# Side-chain substitutions in a minibinder against a LytTR-type protein

The target is an HTH LytTR-type domain-containing protein from Bacteroidota. Its binding site combines a β-strand, the adjoining loops and a helical stretch near the C-terminus.

Target sequence: MNTIQLVGHPEPVLINSIVWLEGEANYTRVHYLAGPFAIVTQPLHWFEQNIDFIRVHRSAIINPMYVQEFGQKRGRSGWIRLINGKVIPVSRTRLEQTETRLVQVNSHLQLDNNL

Starting minibinder, 77 residues: NNNDLFKGKKIPFIWRGDLDDKGELSEEDKIDKQRFIDKVLRLVKETPPDQIKSVKMSEKYDYEDKIYDLIIEIIRN

Predicted structure:
């Protein structure tokens, strides 16, 4: 899907206009490529199930299209740098999933192994 | 249309460690670095080859700040 319907928006939002999503209490800040962020009542877990982005932290979901780099340190969490210069922490427990998703964006491995 | 935003995209995957006073990684860090390399390369091998343009590996030493970076750069088609 190229768009997603957000609460309080009159028109569907282009998915590729979203850089990352920030959890804040019971709300989500939607950070766009351009312009101010929007605040919506959909929680981060709703976005996890409705948009093919990567949850890297309990309070952050990122659009893999806009990742500039991924890094990690031994025994610590990692980081993602986005094209807007923002550095988002990657929780230690989410490192493996994040690495997998970033390497295998557009992977068709499930098609080859589908039984 | 900008659906090609991923075309030619390169994402460096960085393992960062601390250098000691002799400019070396600890033995524990060397083991963890190799584990990171093996994991990233395994994920690349599991990716259909038509989706990966190139994989490049490099090292960066910063003796002033005592930082070592191992960089695996994945460039997509």
């Amino acid at each position: 899907m190229n768009t997603i319907q957000l609460v309080g928006h009159p028109e569907p939002v282009l998915i590729n206009s979203i850089v990352w999503l920030e959890g804040e209490a019971n709300y989500t800040r939607v950070h766009y490529l351009a312009g101010p962020f929007a605040i919506v009542t959909q929680p981060l877990h709703w976005f996890e199930q409705n948009i093919d982005f990567i949850r890297v932290h309990r309070s952050a979901i990122i659009n893999p299209m806009y990742v500039q780099e991924f890094g990690q340190k031994r025994g610590r969490s990692g980081w993602i740098r986005l094209i807007n210069g923002k550095v988002i922490p990657v929780s230690r427990t989410r490192l493996e999933q994040t690495e997998t998703r970033l390497v295998q964006v557009n992977s068709h491995l499930q098609l080859d192994n589908n039984l | 249309n900008n659906n090609d935003l991923f075309k030619g995209k390169k994402i460096p995957f960085i393992w960062r460690g601390d250098l000691d006073d002799k400019g070396e990684l600890s033995e524990e860090d060397k083991i963890d670095k190799q584990r990171f390399i093996d994991k990233v390369l395994r994920l690349v091998k599991e990716t259909p080859p038509d989706q990966i343009k190139s994989v490049k590996m490099s090292e960066k030493y910063d003796y002033e700040d005592k930082i070592y970076d191992l960089i695996i750069e994945i460039i997509r088609n």

All structures and binding changes here are computed, not measured. Each round modifies the current lead, the best design so far, and substitutions always refer to the binder.

## Round 1: D29R

Predicted affinity for the D29R variant stays about the same, so it is not kept. Asp29, in the binder's second helix, forms a salt bridge with target Arg74, whereas arginine puts like charges together. Binder Asp18 picks up a bridge to Arg74, which may compensate.

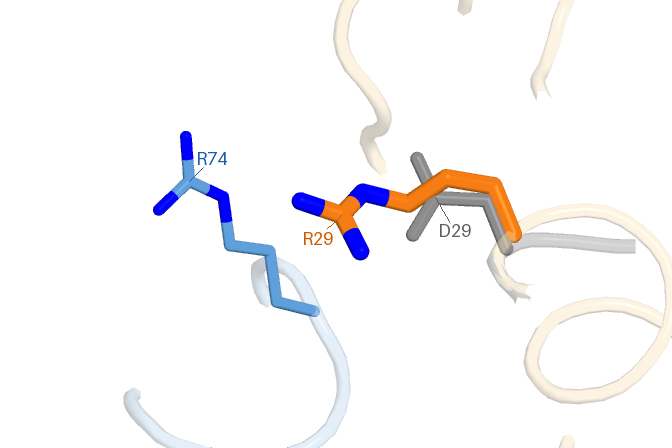
D29R beside target Arg74, with the old side chain gray, the new one orange and the target blue. Each close-up shows one of several predicted models, with close polar atoms joined by dashes; the discussion ignores those that don't recur across predictions.

## Round 2: F13R + F36L + R76A

As a result of F13R + F36L + R76A, predicted affinity decreases sharply. Phe13, on the binder's first strand, nestles among target Phe70, Glu99, Leu102 and Val103. Arginine there bonds to target Gln72 and Glu99 but gives up Leu102 and Val103.

Binder Leu36 still meets target Gln72, while Ala76 loses a hydrogen bond to the backbone of target Val103. Poorer hydrophobic burial is a plausible cause, though no substitution is isolated.

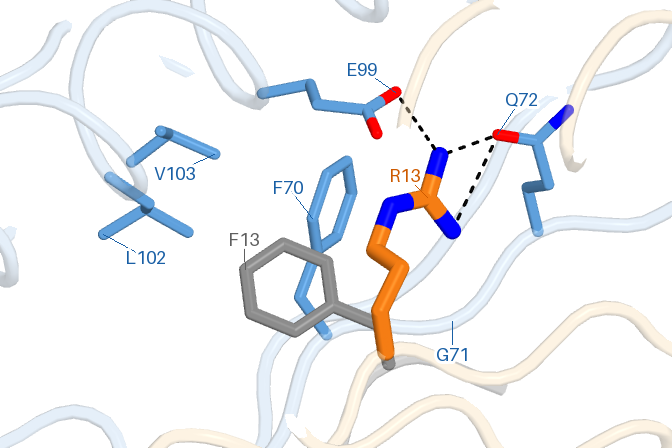
F13R with target Phe70, Gln72, Glu99, Leu102 and Val103.

## Round 3: I14S + L43Y + R76V

I14S + L43Y + R76V greatly destabilizes the modelled complex. In the current lead, Ile14 pairs with the target strand and leans on target Trp79, Leu43 covers the target helix, and Arg76 bonds to that helix's backbone. The variant cannot be placed reliably on the target, so there are no new contacts to explain the loss.

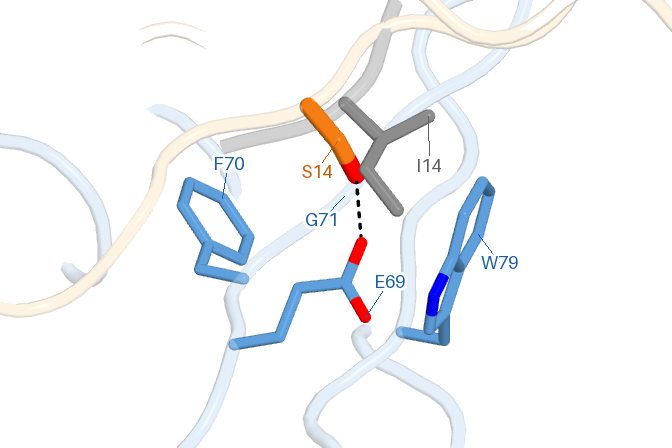
I14S with target Glu69, Phe70, Gly71 and Trp79.

## Round 4: D29Y + F36K + Q51A

The outcome of D29Y + F36K + Q51A is a loss of predicted binding. Lys36, in the binder's second helix, gains bonds to target Gln72 and Glu99, but Tyr29 forfeits the salt bridge to target Arg74. Binder Ala51 rests against target Ser107. The whole pose also shifts, making blame hard to assign.

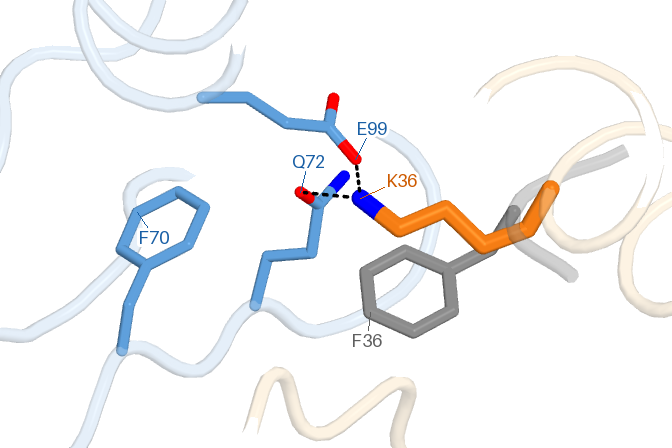
F36K with target Phe70, Gln72 and Glu99.

## Round 5: F6M + Q51Y

The predicted affinity of F6M + Q51Y, set against the current lead, comes out ahead, and both substitutions carry forward. Met6, in the binder's first helix, keeps target Met65 as a neighbor and trades Val105 for Ser107. In a binder loop, Gln51 only grazes target Asn106 and Ser107, whereas tyrosine lies against target Gln104.

Binder Lys9, Lys39 and Thr47 also gain contacts, so the benefit may reflect better seating overall.

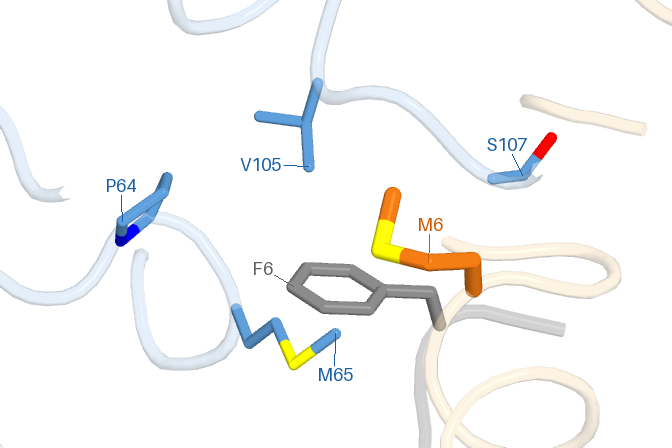
F6M with target Pro64, Met65, Val105 and Ser107.

## Round 6: I11M + D50L

Predicted affinity for the I11M + D50L variant goes down. On the binder's first strand, Met11 reaches target Val67 where isoleucine skims Leu102. Binder position 50 has no lasting target contact either way. The cost may be indirect, since binder Lys9 slips off target Met65 and binder Lys39 loses its hydrogen bond to target Gln72.

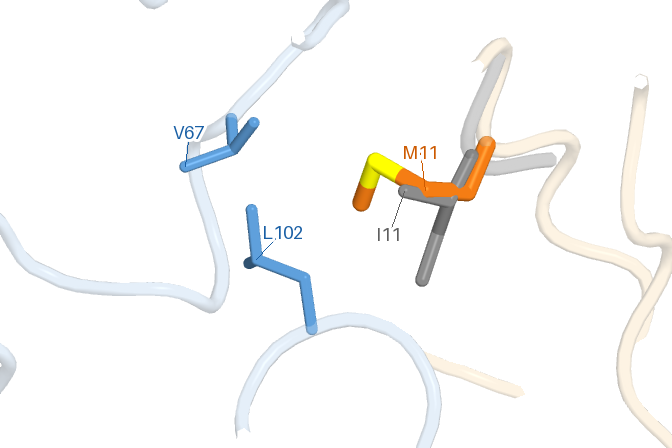
I11M with target Val67 and Leu102.

## Round 7: K10E + Y51F

As a result of K10E + Y51F, computed affinity decreases. Binder position 10 loses a faint contact with target Gln68. Without its hydroxyl, the ring at binder position 51 moves from target Gln104 to Val105 and Leu109, and the secondary contacts gained in round 5 disappear. Either substitution could be responsible.

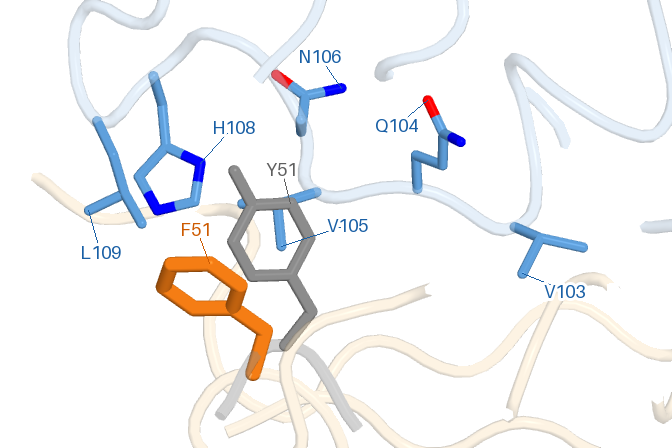
Y51F with target Gln104, Val105, Leu109 and their neighbors.

## Round 8: N1E + D29E + D32K

N1E + D29E + D32K strongly destabilizes the predicted complex. Binder Glu29 keeps its charge but loses the salt bridge to target Arg74, and Lys32 hardly reaches that arginine, which Asp32 lies against. Binder position 1 stays unengaged.

Disrupting the acidic cluster around target Arg74 is a likely cause. Binder Asp18 steps in as in round 1, apparently without making up the difference.

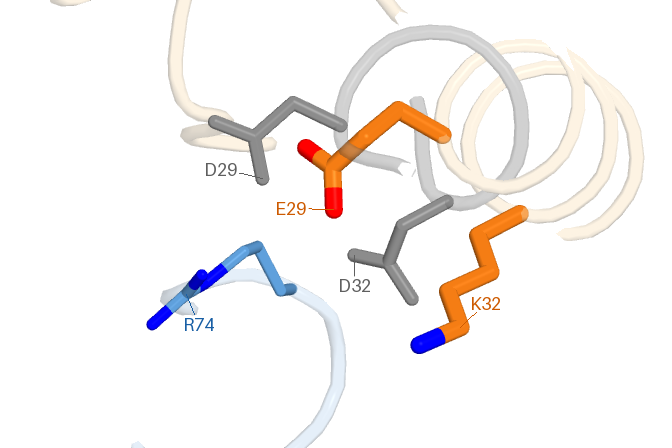
D29E and D32K beside target Arg74.

## Round 9: P12N

The outcome of P12N is a gain in predicted binding, and this variant becomes the current lead. Pro12, on the binder's first strand, touches target Glu69 and makes a backbone hydrogen bond with Phe70. Asn12 pairs with the backbones of both target Gln68 and Phe70.

Proline has no amide hydrogen to donate, so replacing it probably helps by extending the pairing between the strands. The benefit may owe little to asparagine's own side chain.

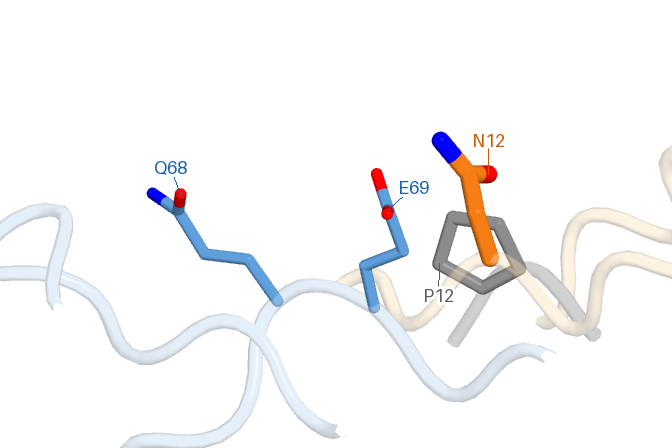
P12N with target Gln68 and Glu69.

## Round 10: N3S + F13Y

The modelled affinity of N3S + F13Y comes out behind the current lead. Binder Tyr13 retains target Phe70 but loses Glu99, Leu102 and Val103, suggesting that a hydroxyl suits this largely nonpolar pocket poorly. However, binder position 3 also loses its contact with target Leu109, which may contribute.

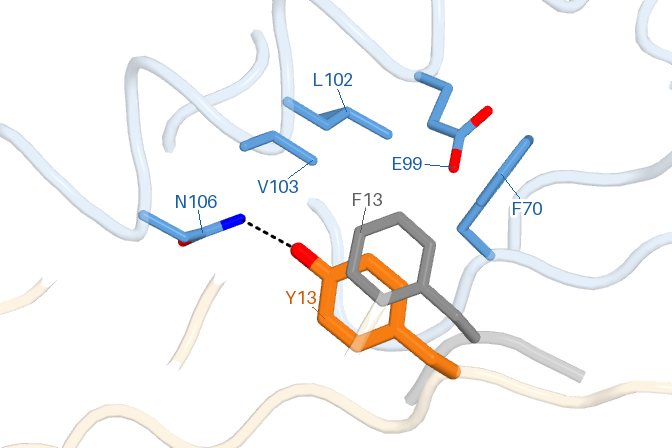
F13Y with target Phe70, Glu99, Leu102 and Val103.

## Round 11: M6F

Predicted affinity for the M6F variant stays about the same, and Met6 is retained. Both hydrophobic side chains sit against target Met65. This hints that Q51Y mattered more in round 5, although the background has since changed.

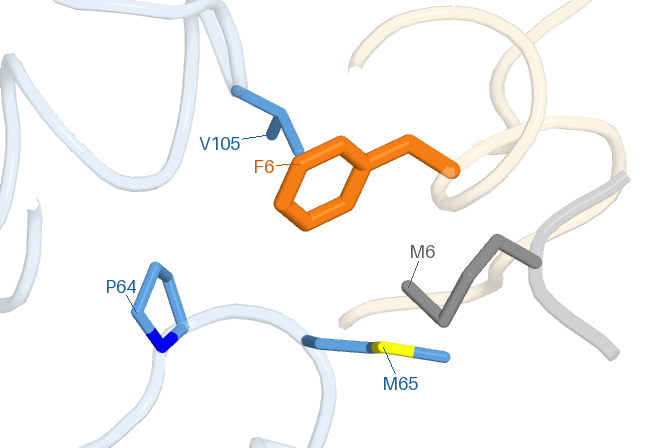
M6F with target Pro64, Met65 and Val105, the old binder overlaid on the new pose.

## Round 12: R16V + K39N + R76V

As a result of R16V + K39N + R76V, predicted affinity decreases. Binder Val16 preserves the backbone pairing with target Gln72 and the contact with Trp79. The likelier costs lie elsewhere: short, neutral Asn39 loses lysine's salt bridges from the binder's second helix to target Glu96 and Glu99, and binder Val76 no longer reaches target Val105.

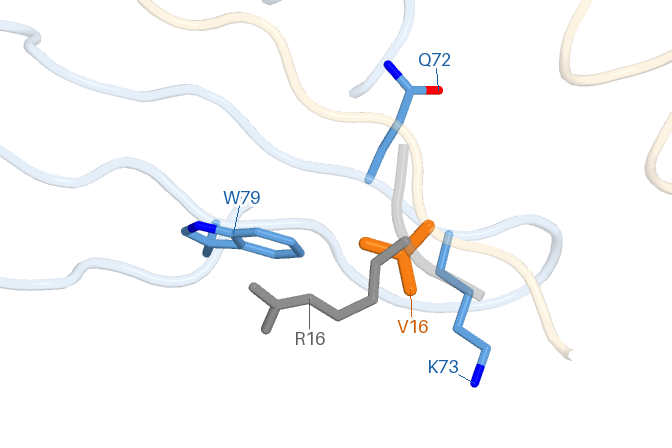
R16V with target Gln72, Lys73 and Trp79.

## Round 13: D18E + L43A

D18E + L43A severely destabilizes the modelled complex. Leu43, in the binder's second helix, spans target Glu99, Thr100 and Val103, while alanine reaches only Val103, probably leaving a gap. Binder Glu18 loses aspartate's salt bridge to target Lys73, and the bridge from binder Lys39 to target Glu99 also breaks. Lost packing and lost charge pairing may both matter.

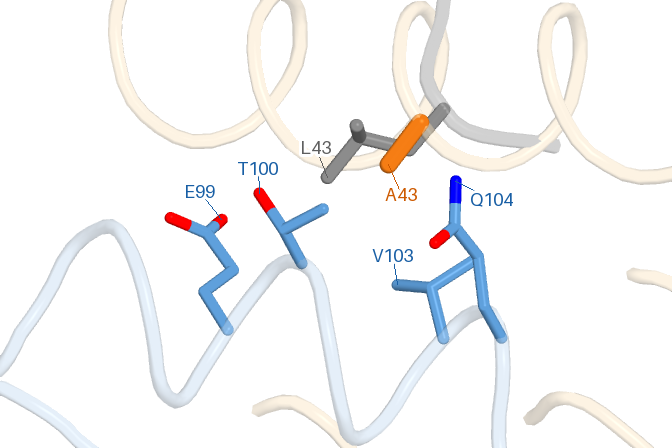
L43A with target Glu99, Thr100, Val103 and Gln104.

## Round 14: I11V + D32P

The outcome of I11V + D32P is a loss of predicted binding. The binder's smaller Val11 lets go of target Leu102, and Pro32 abandons target Arg74. Proline may also distort the binder's second helix. Other binder residues gain contacts with Arg74, apparently too little to compensate.

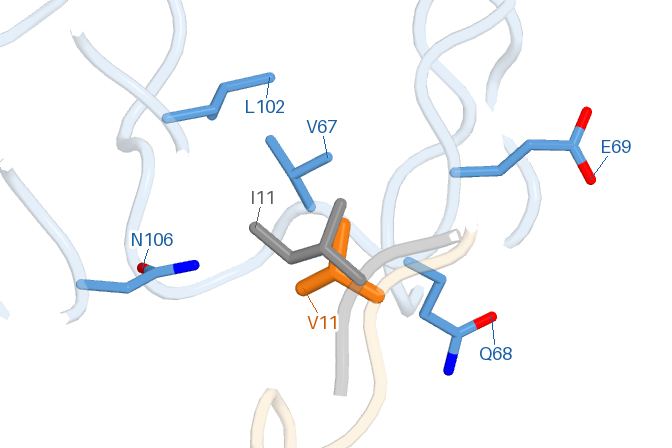
I11V with target Val67, Gln68, Leu102 and their neighbors.

## Round 15: E46V + Y51Q + R76Y

The predicted affinity of E46V + Y51Q + R76Y comes out ahead of the current lead, and all three carry forward. On the binder's third strand, Arg76 simply touches target Val105. Tyr76 lies against target Val103 and Val105 and hydrogen-bonds to the backbone of Leu102 and Val103, a natural role for a ring with a polar tip.

Binder Gln51, now restored, hydrogen-bonds with target Asn106 and Ser107, where tyrosine only rests on Asn106. Binder position 46 remains marginal, near target Gln104. Positions 51 and 76 seem the likelier contributors, but their effects cannot be separated.

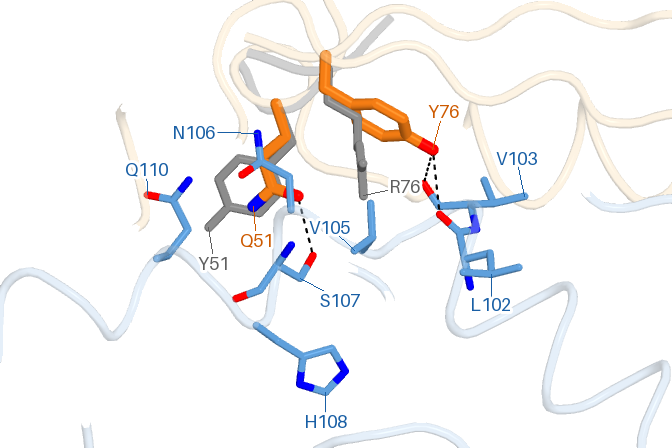
R76Y and Y51Q with target Leu102, Val103, Val105, Asn106 and Ser107.

## Round 16: N3E + L43Y

Predicted affinity for the N3E + L43Y variant goes down. Binder Glu3 loses asparagine's hydrogen bond to target Asn113. Binder Tyr43 keeps leucine's neighbors and adds hydrogen bonds to target Thr100 and Gln104, so its contacts do not explain the drop. The cost could come from position 3 or from accommodating a bulkier ring.

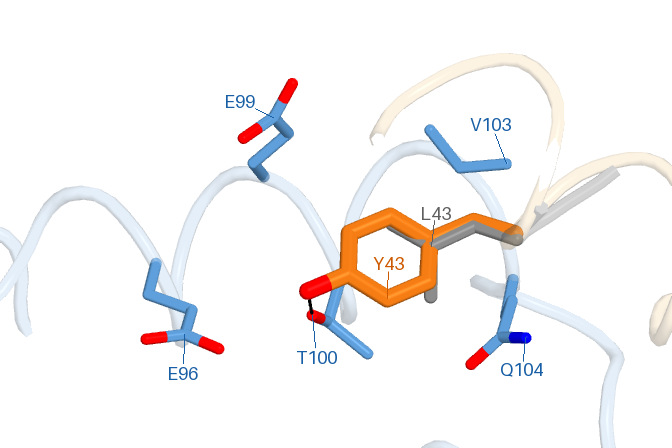
L43Y with target Glu99, Thr100, Val103 and Gln104.

## Round 17: L5G + Y76G

As a result of L5G + Y76G, computed affinity decreases. Binder Leu5 lies against target Asn16 and Met65, whereas glycine merely brushes Met65. Binder Gly76 loses tyrosine's hydrogen bonds and nonpolar contacts with the target helix. Both substitutions remove contact surface, and glycine may also loosen the binder's fold.

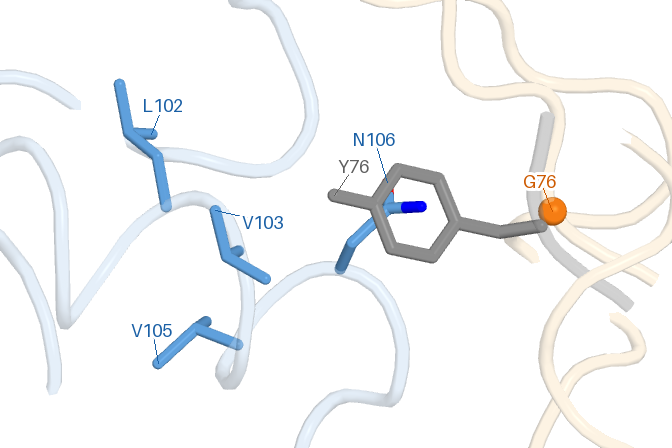
Y76G with target Leu102, Val103, Val105 and Asn106.

## Round 18: E28V

E28V leaves the predicted stability of the complex essentially unchanged and is not kept. Glutamate and valine both touch target Arg74 from the binder's second helix without a salt bridge, so charge at this position appears dispensable in the current lead.

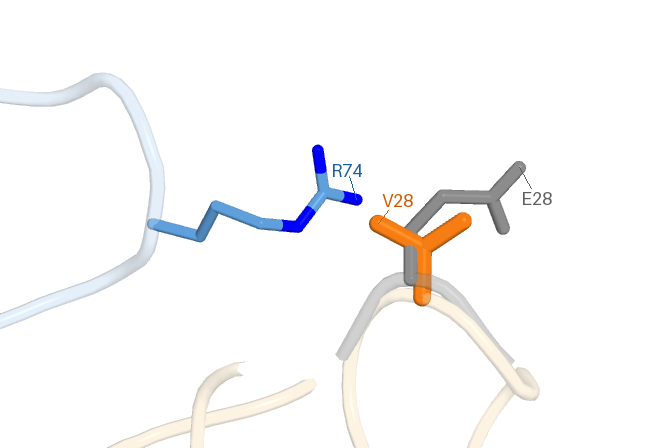
E28V beside target Arg74.

## The final design

The best design comes from round 15 and is predicted to bind far better than the start, with a confidently modelled interface. It carries F6M + P12N + E46V + R76Y, with position 51 back at glutamine.

Final sequence: NNNDLMKGKKINFIWRGDLDDKGELSEEDKIDKQRFIDKVLRLVKVTPPDQIKSVKMSEKYDYEDKIYDLIIEIIYN

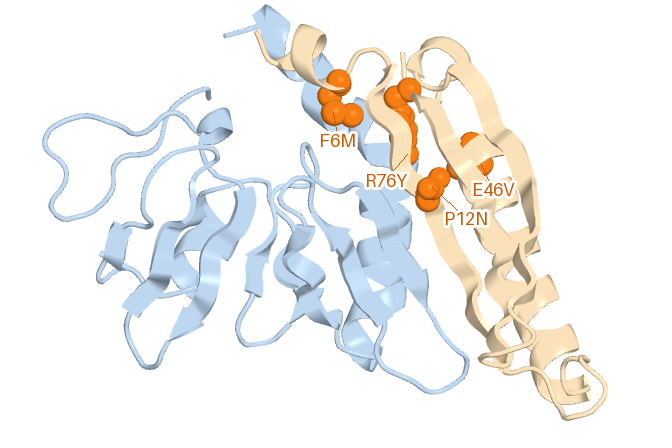
The final complex, with the target pale blue, the binder pale orange and side chains that differ from the start as orange spheres.

## What this target wants from a binder

The predictions favor a binder strand whose positions 12, 14 and 16 pair with the backbone of target Gln68, Phe70 and Gln72. Asparagine in place of proline at 12 is the only gain traced to a single substitution.

Against the target helix, they favor hydrophobic Phe13 and Leu43 on the binder, with Tyr76 and Gln51 supplying hydrogen bonds. They also favor complementary charges: binder Asp18, Asp29 and Asp32 near target Lys73 and Arg74, and binder Lys39 facing target Glu96 and Glu99. These preferences rest on combined substitutions and are less certain. There is some latitude, since binder position 6 accepts methionine or phenylalanine, 28 accepts valine, and 29 tolerates arginine as a lone change.

On the same evidence, the binder features to avoid are polar groups at 13, alanine or tyrosine at 43, lysine or proline at 32, a short neutral residue at 39, and small side chains at 5 and 76.